The starting design is a 94-residue minibinder that lays two helices against a copper chaperone from Pseudomonadota.

Target sequence: MTRFLVDDMHCDHCAGAIRRAVQALDPALQVTVDLPAHRVEVDGEPADPAAIARAIREAGYTPQPLAD

Starting binder sequence: GTSSLSASDRRRLESFERMARLIAEDFEEYVNEPDFTEEDNASFDARLRNIRRRLEEEERGDVSEETLARMQRALEGLEEAMRRERRRRRRRRR

Computed backbone of the complex, before any changes:
């Protein structure tokens, strides 16, 4: 499980954009978005956390990895 | 062409161009949705600021002038696409 703080994620369309970007990397990844907390959780077997962060960044957001 | 760029420059350029393309594609898809709000619109302005900031970071780095010029062109294309769609939306609504 990989978690990020995304402070610049403010809307429902943002959550959808992030889900699509991460799932384009691997459709089996499950993405949970908590908009009020500005948190993105990615569950499943990712290529690696850096690849997920890169996908979120390429969607136009600023992910900060969270420990554990 | 891009074949003259270093491997590092090619990777950074491709990543930047993908970023510009994804933002443009999302905007074109969502701006015409009936539930698209001014908050959604402002959120895309924030994404524009993020890709602009990324370009500023690349300018301070060690990528070639050719790579920077291509990144600038991709950003300009994104900005124009968004302006075009915002004009179309305004005409359709009022």
């Amino acid at each position: 499980m990989t978690r990020f703080l995304v402070d610049d994620m403010h809307c429902d369309h943002c959550a959808g954009a992030i889900r699509r970007a991460v799932q384009a990397l691997d459709p089996a990844l499950q993405v949970t978005v908590d908009l009020p907390a500005h948190r993105v959780e990615v569950d499943g077997e990712p290529a690696d956390p850096a690849a997920i962060a890169r996908a979120i960044r390429e969607a136009g957001y600023t992910p900060q990895p969270l420990a554990d | 062409g891009t074949s003259s760029l270093s491997a590092s420059d090619r990777r950074r350029l491709e990543s930047f161009e993908r970023m510009a393309r994804l933002i443009a594609e999302d905007f074109e898809e969502y701006v015409n949705e009936p539930d698209f709000t001014e908050e959604d619109n402002a959120s895309f302005d924030a994404r524009l600021r993020n890709i602009r900031r990324r370009l500023e970071e690349e300018e301070r780095g060690d990528v070639s002038e050719e790579t920077l010029a291509r990144m600038q062109r991709a950003l300009e294309g994104l900005e124009e696409a968004m302006r075009r769609e915002r004009r179309r939306r305004r005409r359709r609504r009022r």

On the binder's first helix, Ser15, Arg18, Met19 and Leu22 gather around target Glu58, and Ile23 rests on target Gly60. Binder Asp26 forms a salt bridge with target Arg20, while Tyr30 meets target His13 and Arg20. On the second helix, Asp40 hydrogen-bonds to target His13, Arg47 lies along target Ala59, Gly60 and Tyr61, and Asn50 hydrogen-bonds to target Asp8 and the Gly60 backbone.

All structures and outcomes here are computed predictions, and binding has not been measured. Each variant edits the working design, meaning the best binder so far.

## Variant 1

What happens with S15N/Y30H/S43Y, spread over both helices?

The calculation strongly disfavors it and finds no reliable pose. Previously, Ser15 and Tyr30 hydrogen-bond to target Glu58 and Arg20, while Ser43 grazes target Cys11, Cys14 and Tyr61. Lost bonds or crowding by the new tyrosine could be responsible, but the edits cannot be separated.

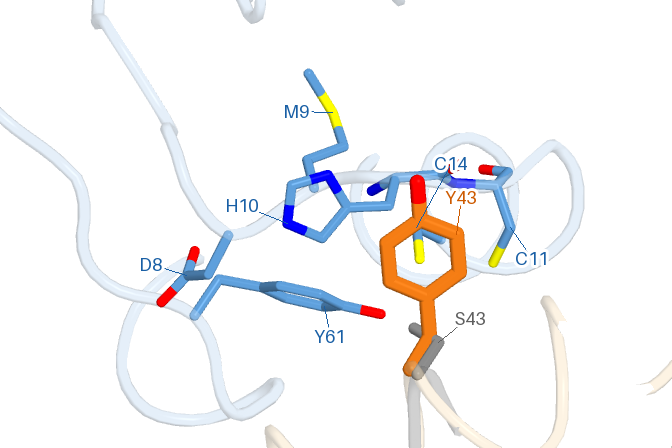
S43Y laid onto the earlier pose near target Cys11, Cys14 and Tyr61, with the old side chain gray, the new one orange and target residues blue. Throughout, dashed lines are the polar contacts of just the one model drawn; the text counts only contacts that most of the models share.

## Variant 2

How does Y30W fare on the first helix?

It is favored and enters the working design. Tyrosine lies against target His13 and Arg20, hydrogen-bonding to the latter, whereas tryptophan covers target His13, Cys14 and Ala17. The broader ring probably buries enough of this helical surface to repay the lost bond.

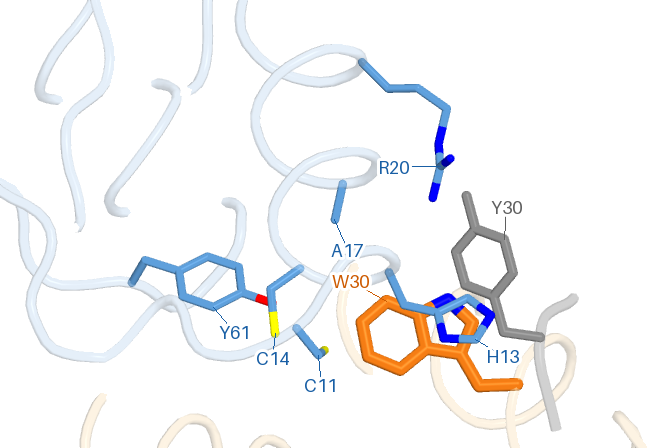
Y30W beside target His13, Cys14, Ala17 and Arg20.

## Variant 3

What does R47H do on the second helix?

This edit is strongly disfavored. Arg47 hydrogen-bonds to the target's Ala59 backbone and Tyr61 while lying across Gly60 and Tyr61. With histidine, no dependable complex emerges, perhaps because the shorter, mostly neutral side chain cannot span those partners.

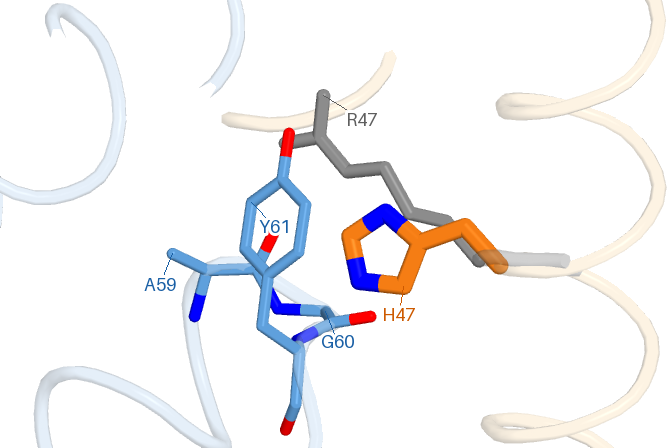
R47H laid onto the earlier pose beside target Ala59, Gly60 and Tyr61.

## Variant 4

How does R18H/E39Q/R47L compare?

It is heavily disfavored. His18 touches target Glu58 without the former salt bridge, and Gln39, on the second helix, loses faint contact with target His10 and Cys11. Leu47 still covers target Gly60 and Tyr61 but cannot supply arginine's hydrogen bonds. Binder Ile23 also leaves target Gly60, and new contacts from binder Met19 and Arg54 apparently fail to compensate.

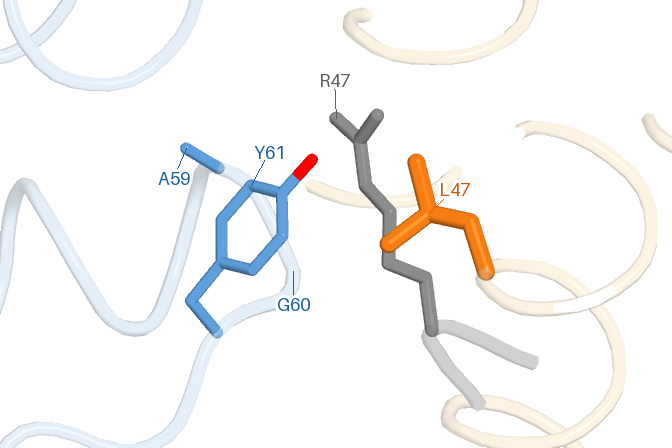
R47L beside target Ala59, Gly60 and Tyr61.

## Variant 5

What follows from R18Y/I23T/D35Q?

The calculation disfavors it by a wide margin, leaving the binder's placement uncertain. Tyrosine lacks the charge that pairs Arg18 with target Glu58, and threonine offers target Gly60 less nonpolar surface than Ile23. The edit at Asp35, a binder loop residue skimming target His13, may also contribute.

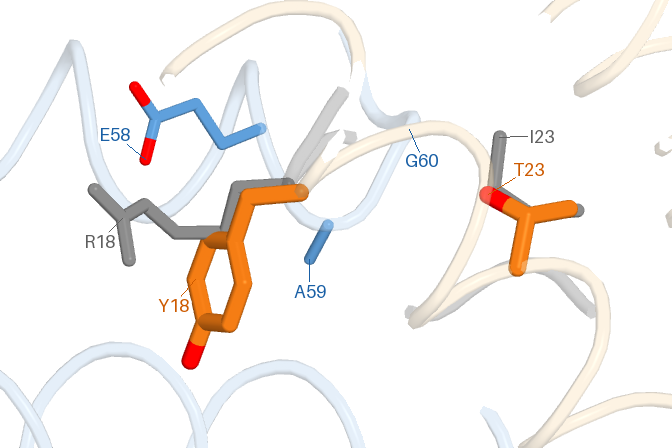
R18Y/I23T laid onto the earlier pose near target Glu58, Ala59 and Gly60.

## Variant 6

And D35Q by itself?

It is disfavored, though less than the preceding combination. Aspartate only brushes target His13, and glutamine makes no lasting contact. The loop's negative charge may matter, but so faint a contact explains little.

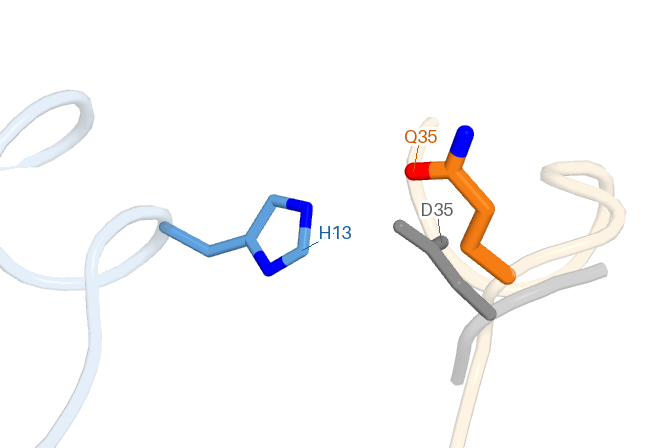
D35Q near target His13.

## Variant 7

Where does I23A/E39I/R47W lead?

The combination is strongly disfavored, and the pose shifts. Ala23 loses isoleucine's contact with target Gly60, and Ile39 has no stable partner. Trp47 covers target Gly60 and Tyr61, trading arginine's hydrogen bonds for one to the Gly60 backbone. New packing appears elsewhere, but the salt bridge from Arg18 to target Glu58 disappears, so the rearrangement seems to cost more than it returns.

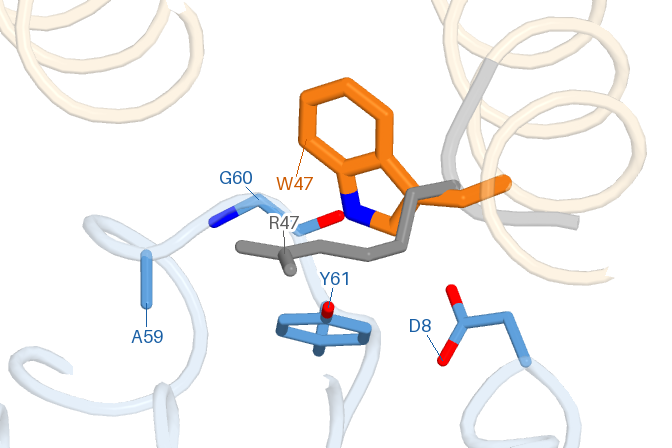
R47W near target Gly60 and Tyr61, with the old binder laid onto the new pose.

## Variant 8

What about E29K/D35P/E39D, in and around the binder's loop?

The calculation disfavors it. Lys29 puts a positive charge near target Arg20, where glutamate offered a negative one. Pro35 still skims target His13, while the shorter Asp39 grazes target His10 but no longer Cys11. Repulsion is a plausible cause, though it is not isolated.

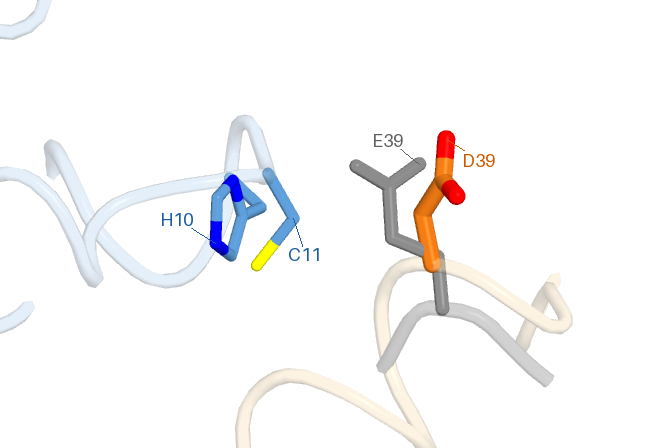
E39D near target His10 and Cys11.

## Variant 9

What is the effect of S43L on the second helix?

It is sharply disfavored, with no trustworthy pose. Serine sits just within reach of target Cys14. There may be no room for a bulky replacement, which would also fit the earlier variant containing S43Y.

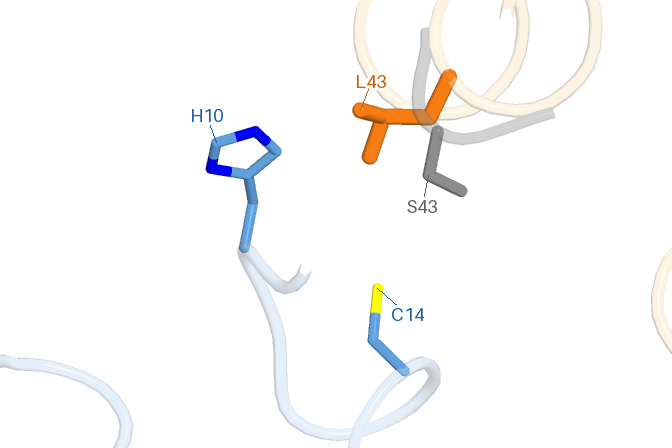
S43L near target His10 and Cys14.

## Variant 10

Does L22I, on the first helix, change anything?

Yes, the calculation favors it, and the edit is kept. Leucine only grazes target Glu58 and Ala59 in the working design, whereas isoleucine settles against both. Branching closer to the backbone probably fits the same nonpolar volume better against the end of this target helix.

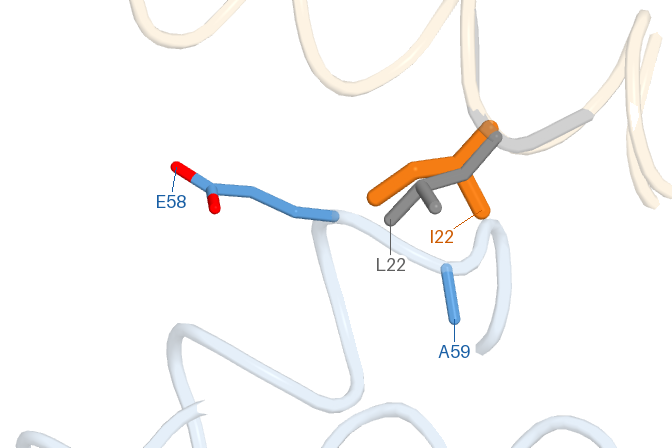
L22I beside target Glu58 and Ala59.

## Variant 11

How does the loop edit E33D fare?

The calculation is essentially indifferent, so Glu33 stays. Aspartate turns a glancing contact with target His13 into a hydrogen bond. Such a bond may gain little because both partners could otherwise bond to water.

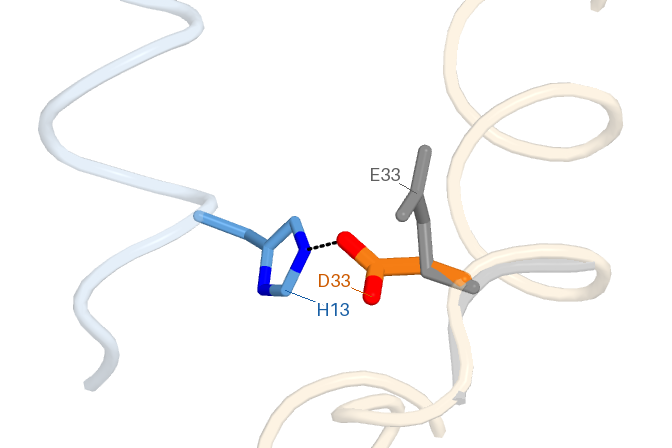
E33D beside target His13.

## Variant 12

What does I23N do on the first helix?

It is strongly disfavored, and the binder cannot be placed with confidence. Ile23 rests on target Gly60, whose lack of a side chain allows a close approach. Asparagine is similar in size but polar, suggesting that this spot needs nonpolar cover.

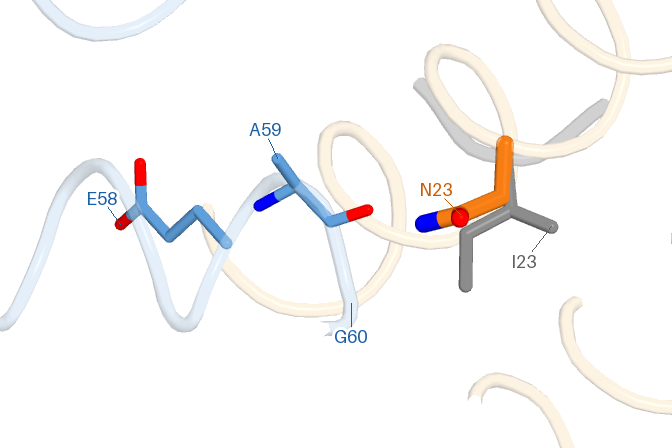
I23N near target Glu58, Ala59 and Gly60.

## Variant 13

What about M19K, one helical turn away?

The calculation strongly disfavors it. Methionine lies against target Glu58, while lysine moves to target Gly60 and hydrogen-bonds to Thr62 and the Tyr61 backbone. Binder Ser43 and Ala46 gain contacts with target Asp8, but binder Ser15, Arg18 and Ile22 lose their hydrogen bond, salt bridge and packing with target Glu58. Breaking that cluster probably outweighs the gains.

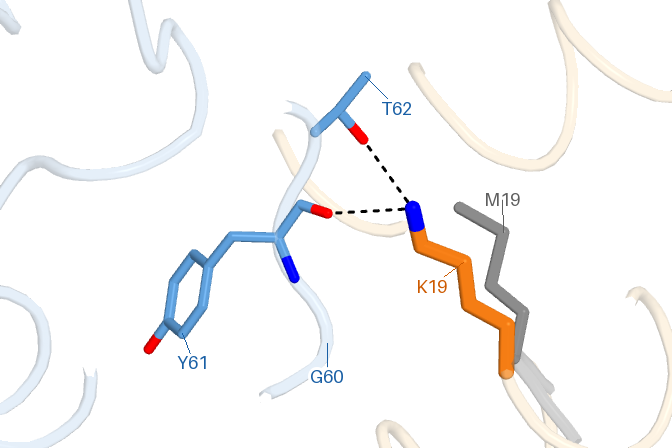
M19K near target Gly60, Tyr61 and Thr62, with the old binder laid onto the new pose.

## Variant 14

How does A7P/A46Q/R94Q compare?

It is favored, and all three edits join the working design. On the second helix, Gln46 reaches target Asp8, where alanine had no stable contact. Binder positions 7 and 94 have no lasting partner before or after. The longer polar side chain at 46 is a plausible explanation, but no variant tests it alone.

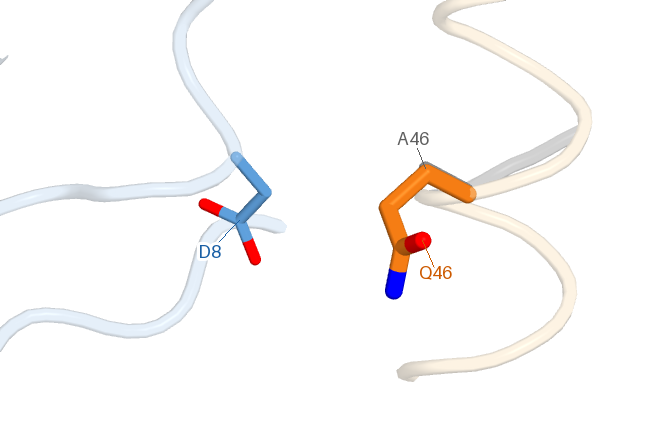
A46Q beside target Asp8.

## Variant 15

What comes of M19N/I23N/W30L, all on the first helix?

The set is heavily disfavored and yields no convincing complex. Polar amides replace the nonpolar side chains on target Glu58 and Gly60, and leucine replaces the broad ring over target His13, Cys14 and Ala17. I23N is already damaging alone, so the cost of the other edits is unknown.

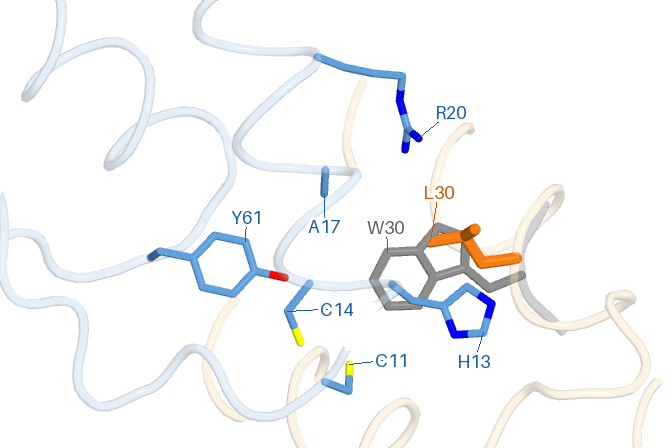
W30L near target His13, Cys14 and Ala17.

## Variant 16

What happens with D35I/E39H/R47K?

It is disfavored by a large margin. Ile35 loses a faint touch on target His13, while His39 keeps target Cys11 and adds packing and a backbone hydrogen bond with His10. Lys47 preserves the charge and the contacts with target Gly60 and Tyr61, but misses the Ala59 backbone. Binder Asp40 also releases target His13, and Trp30 leaves target Ala17. Any of these losses could contribute.

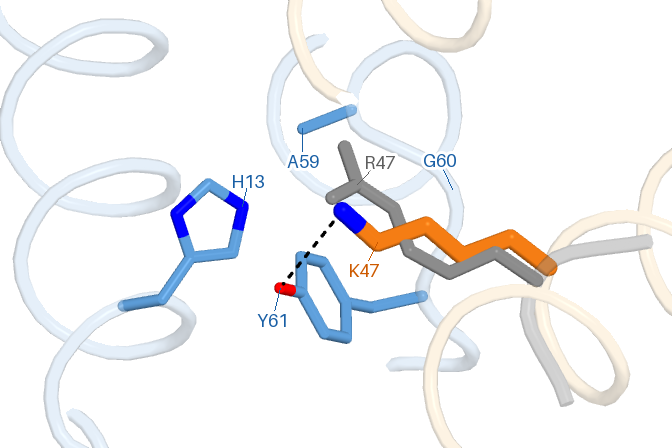
R47K beside target Ala59, Gly60 and Tyr61.

## Variant 17

How does D26Y/S43L/R47F fare?

The calculation strongly disfavors it and settles on no reliable arrangement. Tyr26 cannot form aspartate's salt bridge with target Arg20, and Phe47 cannot donate arginine's hydrogen bonds to target Ala59 and Tyr61. Even so, S43L could account for the result by itself.

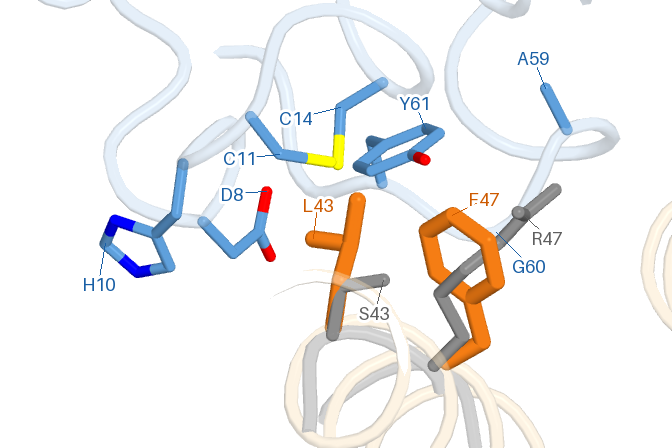
S43L/R47F laid onto the earlier pose near target Cys11, Cys14, Gly60 and Tyr61.

## Variant 18

What does the charge reversal E56R do?

It is neither favored nor disfavored to any clear degree, and Glu56 stays. Neither side chain at this second-helix position makes lasting contact with the target, which probably explains why the charge matters little.

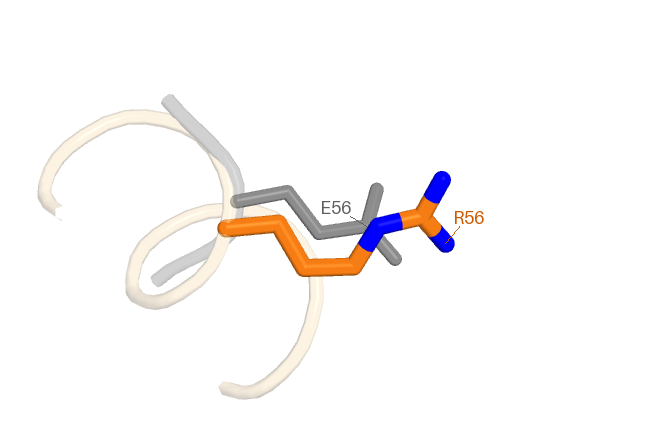
E56R, with no target residue close enough to be drawn.

## Variant 19

What follows from M19E/E39Y/R47M?

It is strongly disfavored, with no dependable pose. Glu19 could repel target Glu58, where methionine rested, and Tyr39 adds bulk where glutamate meets target Cys11. Met47 lacks arginine's donors for target Ala59 and Tyr61. Their separate effects remain unresolved.

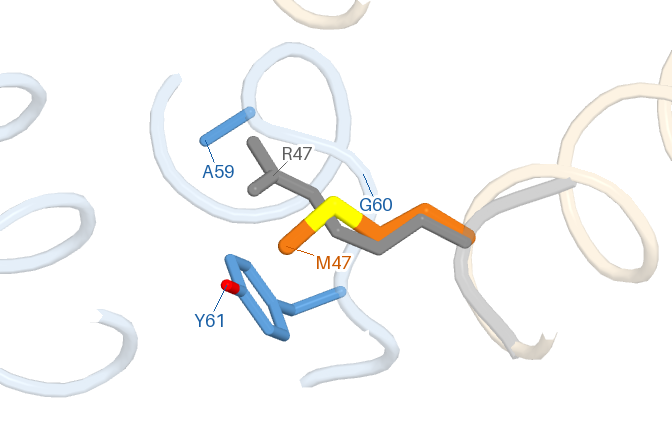
R47M laid onto the earlier pose beside target Ala59, Gly60 and Tyr61.

## The resulting design

The best design overall carries A7P/L22I/Y30W/A46Q/R94Q. The calculation strongly favors it over the start and predicts its interface with confidence.

Final binder sequence: GTSSLSPSDRRRLESFERMARIIAEDFEEWVNEPDFTEEDNASFDQRLRNIRRRLEEEERGDVSEETLARMQRALEGLEEAMRRERRRRRRRRQ

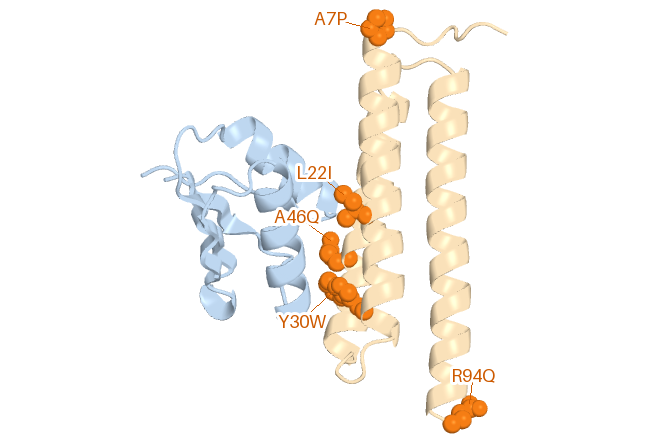
The whole final complex, with the target pale blue, the binder pale orange and side chains changed from the start as orange spheres.

## What this target wants

The predictions favor close nonpolar cover along target Glu58, Ala59 and Gly60, supplied by binder Met19, Ile22 and Ile23, and a broad aromatic ring, Trp30, over target His13, Cys14 and Ala17. They also favor arginine at binder position 47, where it combines packing with hydrogen bonds to target Ala59 and Tyr61. Every variant replacing it is strongly disfavored, although only histidine is tested alone.

Polar contacts surround this center in the modelled complex: binder Ser15 and Arg18 with target Glu58, binder Asp26 with target Arg20, binder Asp40 with target His13, and binder Gln46 and Asn50 with target Asp8. Their individual contributions are not isolated.

On the binder, the predictions argue against lysine at 19, a polar side chain at 23, bulk at 43 and replacing Asp35, and more tentatively against positive charge at 29. They favor improving the fit while preserving the existing network, since an added hydrogen bond does not by itself make a better predicted binder.